Client: My target is a bacterial DUF4160 domain-containing protein, possibly one domain of a longer chain, and my binder is a nanobody.

Target sequence: MPVVFEKDGYKFFFYSNDHRPVHVHVRHGDGEAVFDVEDGVELRESQSMKVNELSRAQRLAREHRQLIVEKWYEHLG

Starting nanobody: EVQLVESGGGLVQAGGSLRLSCVASGISISRNTLAWYRQPPGNERDWVATIIREQTEYADSVKGRFTVSRDNAKNTLYLQMNSLEPEDTATYYCWDLNYDIWGQGTLVTVSS

Modelled complex:
Amino acid sequence: MPVVFEKDGYKFFFYSNDHRPVHVHVRHGDGEAVFDVEDGVELRESQSMKVNELSRAQRLAREHRQLIVEKWYEHLG
Amino acid sequence: EVQLVESGGGLVQAGGSLRLSCVASGISISRNTLAWYRQPPGNERDWVATIIREQTEYADSVKGRFTVSRDNAKNTLYLQMNSLEPEDTATYYCWDLNYDIWGQGTLVTVSS
Repeated sequence: MPVVFEKDGYKFFFYSNDHRPVHVHVRHGDGEAVFDVEDGVELRESQSMKVNELSRAQRLAREHRQLIVEKWYEHLG
Repeated sequence: EVQLVESGGGLVQAGGSLRLSCVASGISISRNTLAWYRQPPGNERDWVATIIREQTEYADSVKGRFTVSRDNAKNTLYLQMNSLEPEDTATYYCWDLNYDIWGQGTLVTVSS
């Protein structure tokens, strides 16, 4: 489970069986979410995250979108 | 090209209501995270409300008075503003967080 980055208690990571579209998993406390990042940043799914946690996580994913995409191809290449 | 265009602003007396619209083109907003911000004259842009999926969150200063919603068939985000106060005077902007795109804004002036 490679970690892409951590910030403000949010941990962004991949699973080993990931496939397109390019996406990232995030954990914060007991909550989890998945963002598709191939075309903009879109919330795919979430569990146990409040609106303010989700919007913060999405903003972090957008701010680090290029890093996430680069790490994706390194992980799968 | 992707655009967000706000409308519905104007002059209204305190206690009144307005409904703002933000029409999107070039993208579908049905699955996007969207927000309203406002910029009072001479001040910085302040967060007003966010909608993500079917969940909403509001700034404390507008809770109970403002309601954000969207109409996916019209590709439009709304802000219903009730019980308006002079402090609500600002240019209101919609923001699509998925693509980091802002509209040009619509002016709301609340007179006492």

Where do they meet?

Consultant: The target's site spans a helical stretch from V51 to R62, a strand from E42 to E45, and loop residues including D39, G40 and V41. All structures and binding verdicts here come from computation, not experiment. Numbering runs sequentially along each chain, with no antibody scheme. Each mutant is compared with the parent, meaning the best design so far.

Client: What does Q55R in the nanobody's CDR2 do?

Consultant: Predicted affinity decreases. Arginine keeps glutamine's contact with the target's V51 and adds a hydrogen bond to its M49 backbone, while the binder's L97 gains contact with target S55. These gains don't explain the decline. The parent keeps Q55.

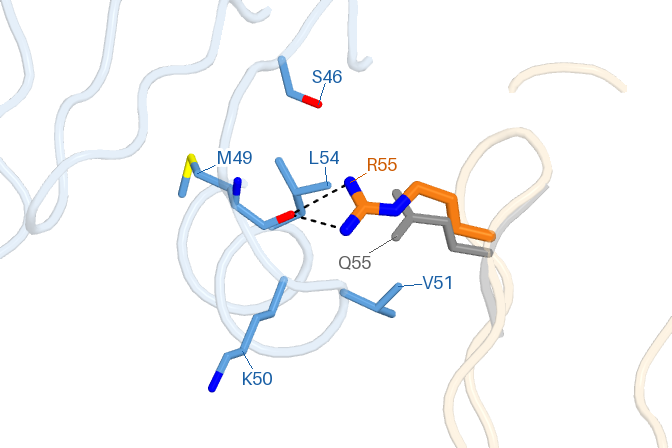
Q55R near target M49 and V51, with the old side chain gray, the new one orange and target residues blue. Only one of the repeated predictions is pictured each time, with dashes for its possible hydrogen bonds; some don't hold up in repeat predictions, and the text doesn't count them.

Client: And T33Y, in CDR1?

Consultant: It is predicted to destabilize the complex severely. Threonine rests against the target's Q58 and hydrogen-bonds to it, whereas the mutant cannot be placed reliably. The ring may be too large to fit against the helix.

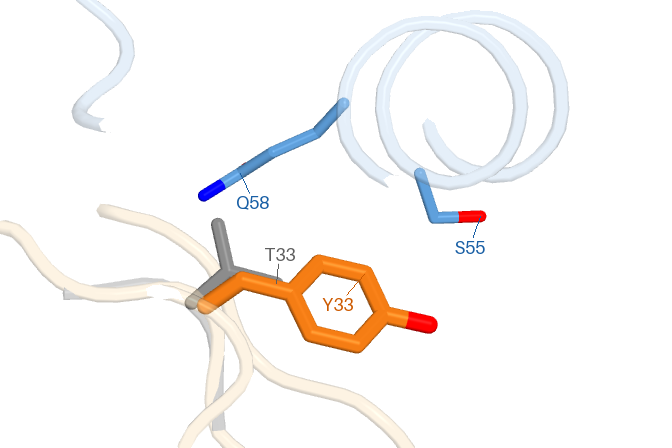
T33Y overlaid on the parent's pose, with target S55 and Q58.

Client: What about W95E, in CDR3?

Consultant: Predicted affinity increases. Tryptophan only grazes the target's R62, but glutamate forms salt bridges with R59 and R62. Pairing with these positive charges probably outweighs the contact lost between binder L97 and target Q58. This mutant becomes the parent.

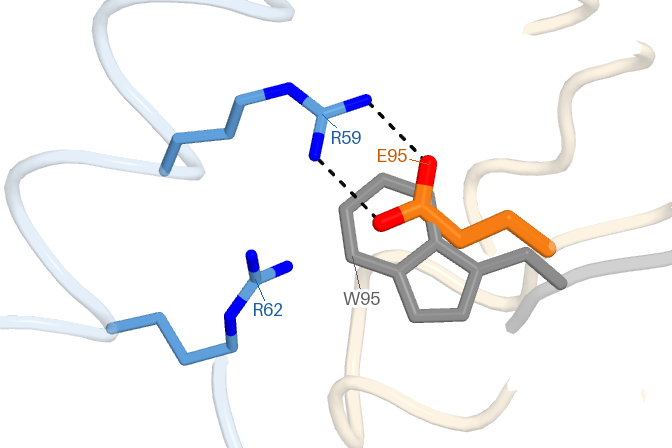
W95E with target R59 and R62.

Client: How does N98D, also in CDR3, fare?

Consultant: It is predicted to destabilize the complex. Aspartate retains the backbone pairing with target V41 and the hydrogen bond to Q58, but lacks the amide hydrogen that asparagine can donate to V41's backbone. It also brings negative charge against the target's E42, a likely repulsion. N98 stays.

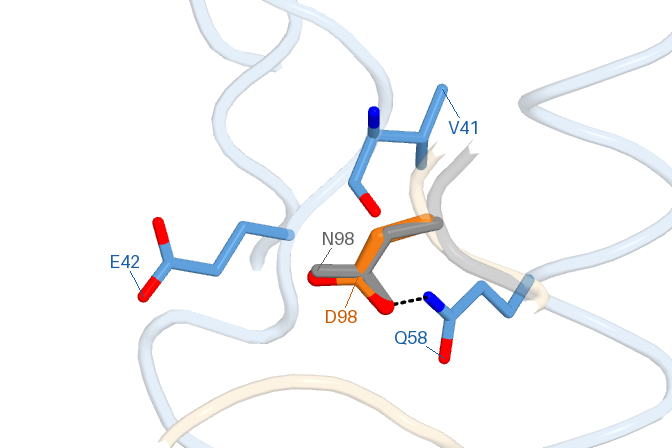
N98D with target V41, E42 and Q58.

Client: And its neighbor, with L97W?

Consultant: Predicted affinity decreases sharply. Leucine lies against the target's S55 and R59, and its backbone hydrogen-bonds to R62. With tryptophan, no dependable binding arrangement emerges, perhaps because the larger side chain crowds the helix.

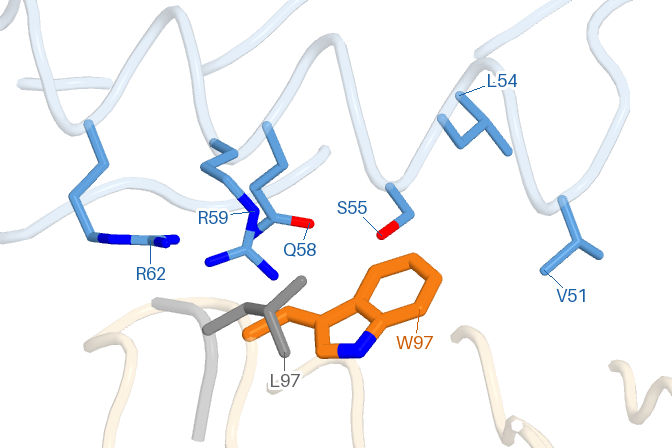
L97W with target S55, Q58, R59 and R62.

Client: What happens with D100Y, further along CDR3?

Consultant: The mutation is predicted to destabilize the complex. Tyrosine still touches the target's R62 but cannot form aspartate's salt bridge, which suggests that the charge matters more than contact alone.

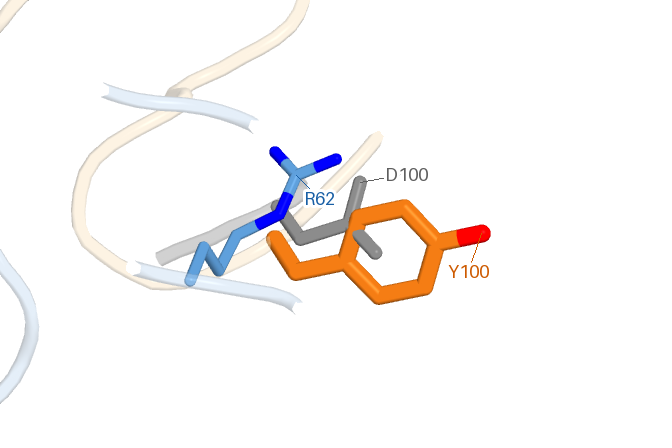
D100Y with target R62.

Client: What does E95I do?

Consultant: There is a large decrease in predicted affinity. Isoleucine gives up the salt bridges to target R59 and R62 and makes no lasting contact. Nearby, the binder's L97 loses its hold on those arginines and its Y99 loses a hydrogen bond to target D39. Binder W47 gains contact with target N52, apparently too little to compensate.

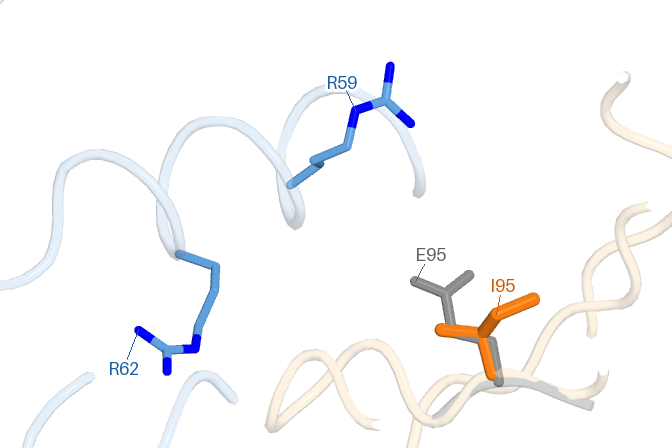
E95I with target R59 and R62.

Client: And E95Q?

Consultant: Predicted affinity decreases. Glutamine has nearly glutamate's shape but no charge, and it merely brushes the target's R62. With tryptophan and isoleucine also inferior, negative charge looks like the useful property here. E95 remains.

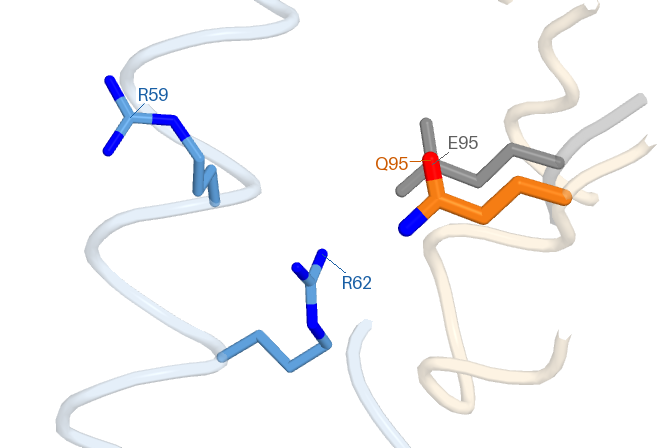
E95Q with target R59 and R62.

Client: Back in CDR2, how does R53E compare?

Consultant: It is predicted to destabilize the complex. Glutamate still meets the target's L43 but loses arginine's hydrogen bond to the R44 backbone, and binder T50 loses contact with target V51. An acid may also be unwelcome beside a strand carrying E42 and E45.

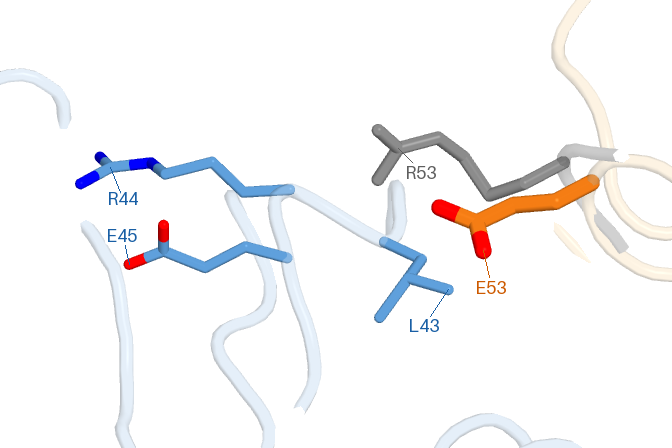
R53E with target L43, R44 and E45.

Client: What about T33S?

Consultant: Predicted affinity increases. Serine preserves the hydrogen bond to target Q58 while shedding threonine's methyl group and its packing there. The binder's I52 also trades contact with target L43 for S55. Together with the tyrosine result, this suggests a tight spot suited to a small hydroxyl side chain. This mutant is the new parent.

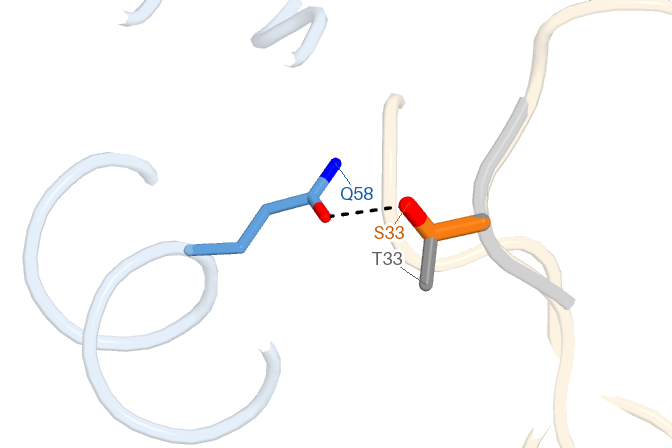
T33S with target Q58.

Client: And A35T, nearby in CDR1?

Consultant: Predicted affinity is essentially unchanged. Alanine has no persistent target contact, and threonine only just reaches R59. Binder L97 regains contact with target Q58, without evident benefit, so the parent keeps A35.

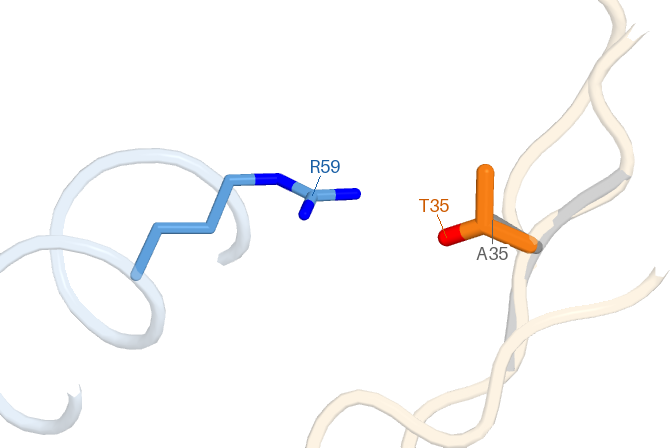
A35T with target R59.

Client: How does R53N do?

Consultant: The predicted stability of the complex stays about the same. Asparagine touches the target's L43 but lacks arginine's hydrogen bonds to the L43 and R44 backbone. Those bonds therefore seem dispensable, and glutamate's poorer showing more likely reflects its charge. R53 is retained.

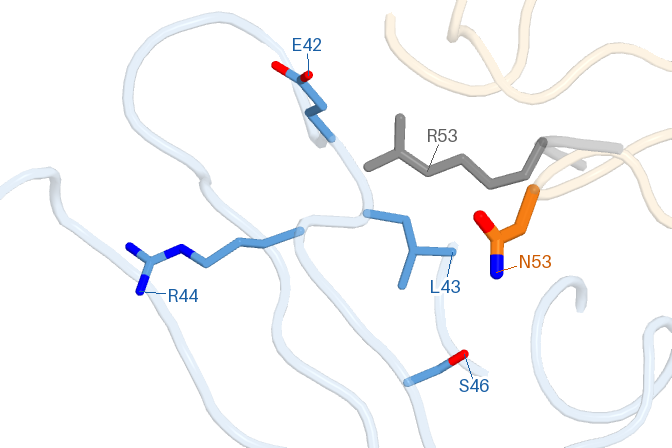
R53N with target E42, L43 and R44.

Client: What about E57D, in CDR2?

Consultant: It is predicted to stabilize the complex. Glutamate touches the target's V51 and N52 and hydrogen-bonds to the N52 backbone, while the shorter aspartate keeps only the V51 contact. The contacts don't account for the improvement, but this mutant becomes the parent.

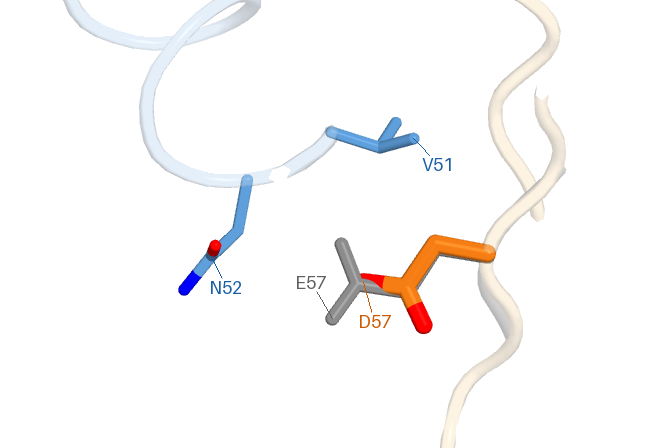
E57D with target V51 and N52.

Client: And N98Y?

Consultant: Predicted affinity decreases steeply. Tyrosine keeps the backbone pairing with target V41, spreads across D39, G40 and E42, and hydrogen-bonds to the G40 backbone. However, the hydrogen bond to Q58 disappears, and binder L97 shifts from target S55 to Q58. The ring may disturb how CDR3 sits between loop and helix.

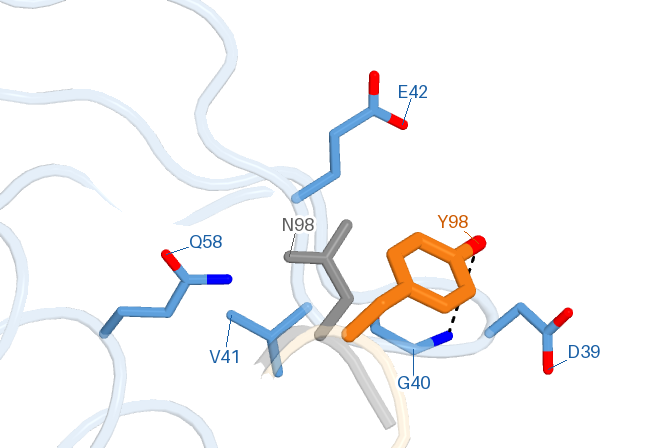
N98Y with target D39, G40, V41, E42 and Q58.

Client: What does D100R do?

Consultant: It is predicted to destabilize the complex. Arginine finds a salt bridge with the target's E63, but forfeits aspartate's bridge to R62 while still lying against that positive side chain. As with tyrosine, losing the R62 pairing is the likely cost.

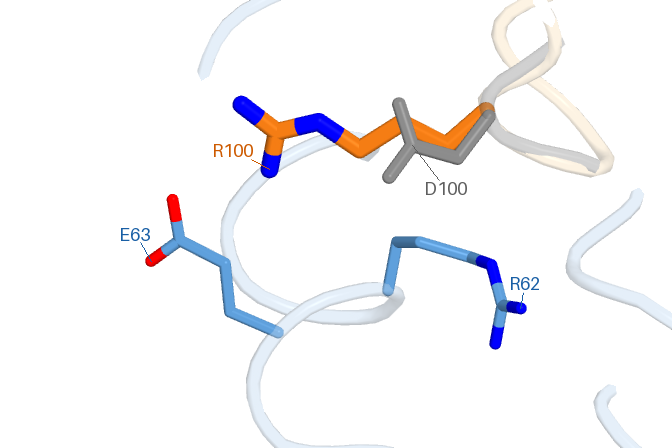
D100R with target R62 and E63.

Client: And I52Y, in CDR2?

Consultant: Predicted affinity decreases greatly. Isoleucine nestles against the target's V51, L54 and S55. Tyrosine leaves V51, reaches L43 and Q58, and hydrogen-bonds to Q58 and the backbone of L54 and S55. Those additions don't explain the drop, though a bulky, polar-tipped ring may suit this largely hydrophobic patch poorly. I52 stays.

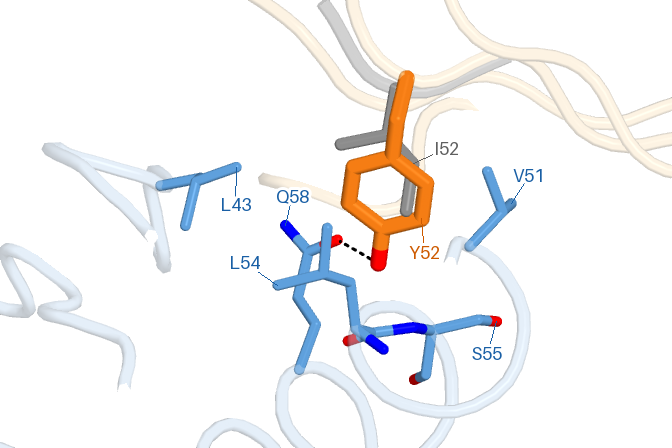
I52Y with target L43, V51, L54, S55 and Q58.

Client: Which design comes out best overall?

Consultant: The one carrying W95E, T33S and E57D. Its predicted affinity is far higher than the starting nanobody's, and its interface is modelled with confidence.

Final sequence: EVQLVESGGGLVQAGGSLRLSCVASGISISRNSLAWYRQPPGNERDWVATIIREQTDYADSVKGRFTVSRDNAKNTLYLQMNSLEPEDTATYYCEDLNYDIWGQGTLVTVSS

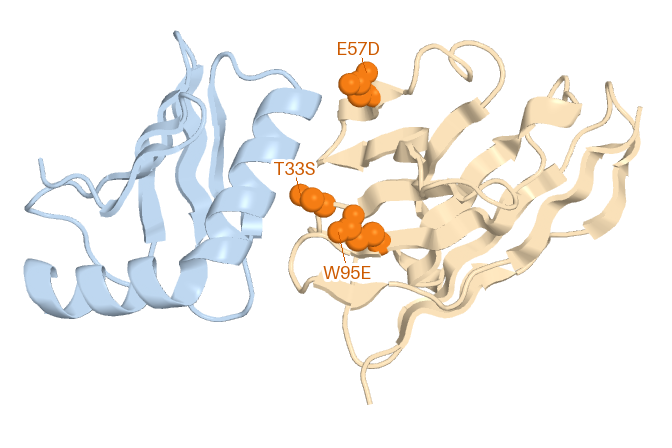
The final complex, target pale blue and binder pale orange, with side chains that differ from the start as orange spheres.

Client: So what does this target want from a binder?

Consultant: The predictions favor acidic side chains facing its helical arginines: binder E95 pairs with R59 and R62, and D100 with R62. They favor compact polar residues around the target's Q58, namely serine at binder position 33 and asparagine at 98, whose backbone also pairs with target V41. Moderately sized aliphatic residues, I52 and L97, suit the helix face. Aspartate is preferred to glutamate at 57, for unclear reasons, while 35 and 53 tolerate some change.

In the final model, binder R31 also pairs with target E42, Y37 hydrogen-bonds to R59, and Y99 to D39, though no mutant tests their importance.

The predictions argue against large aromatics at binder positions 33, 52, 97 and 98, acids at 53 and 98 near the target's acidic strand, arginine at 55, and removing the negative charge at 95 or 100. Fit and complementary charge appear to matter more here than added contacts.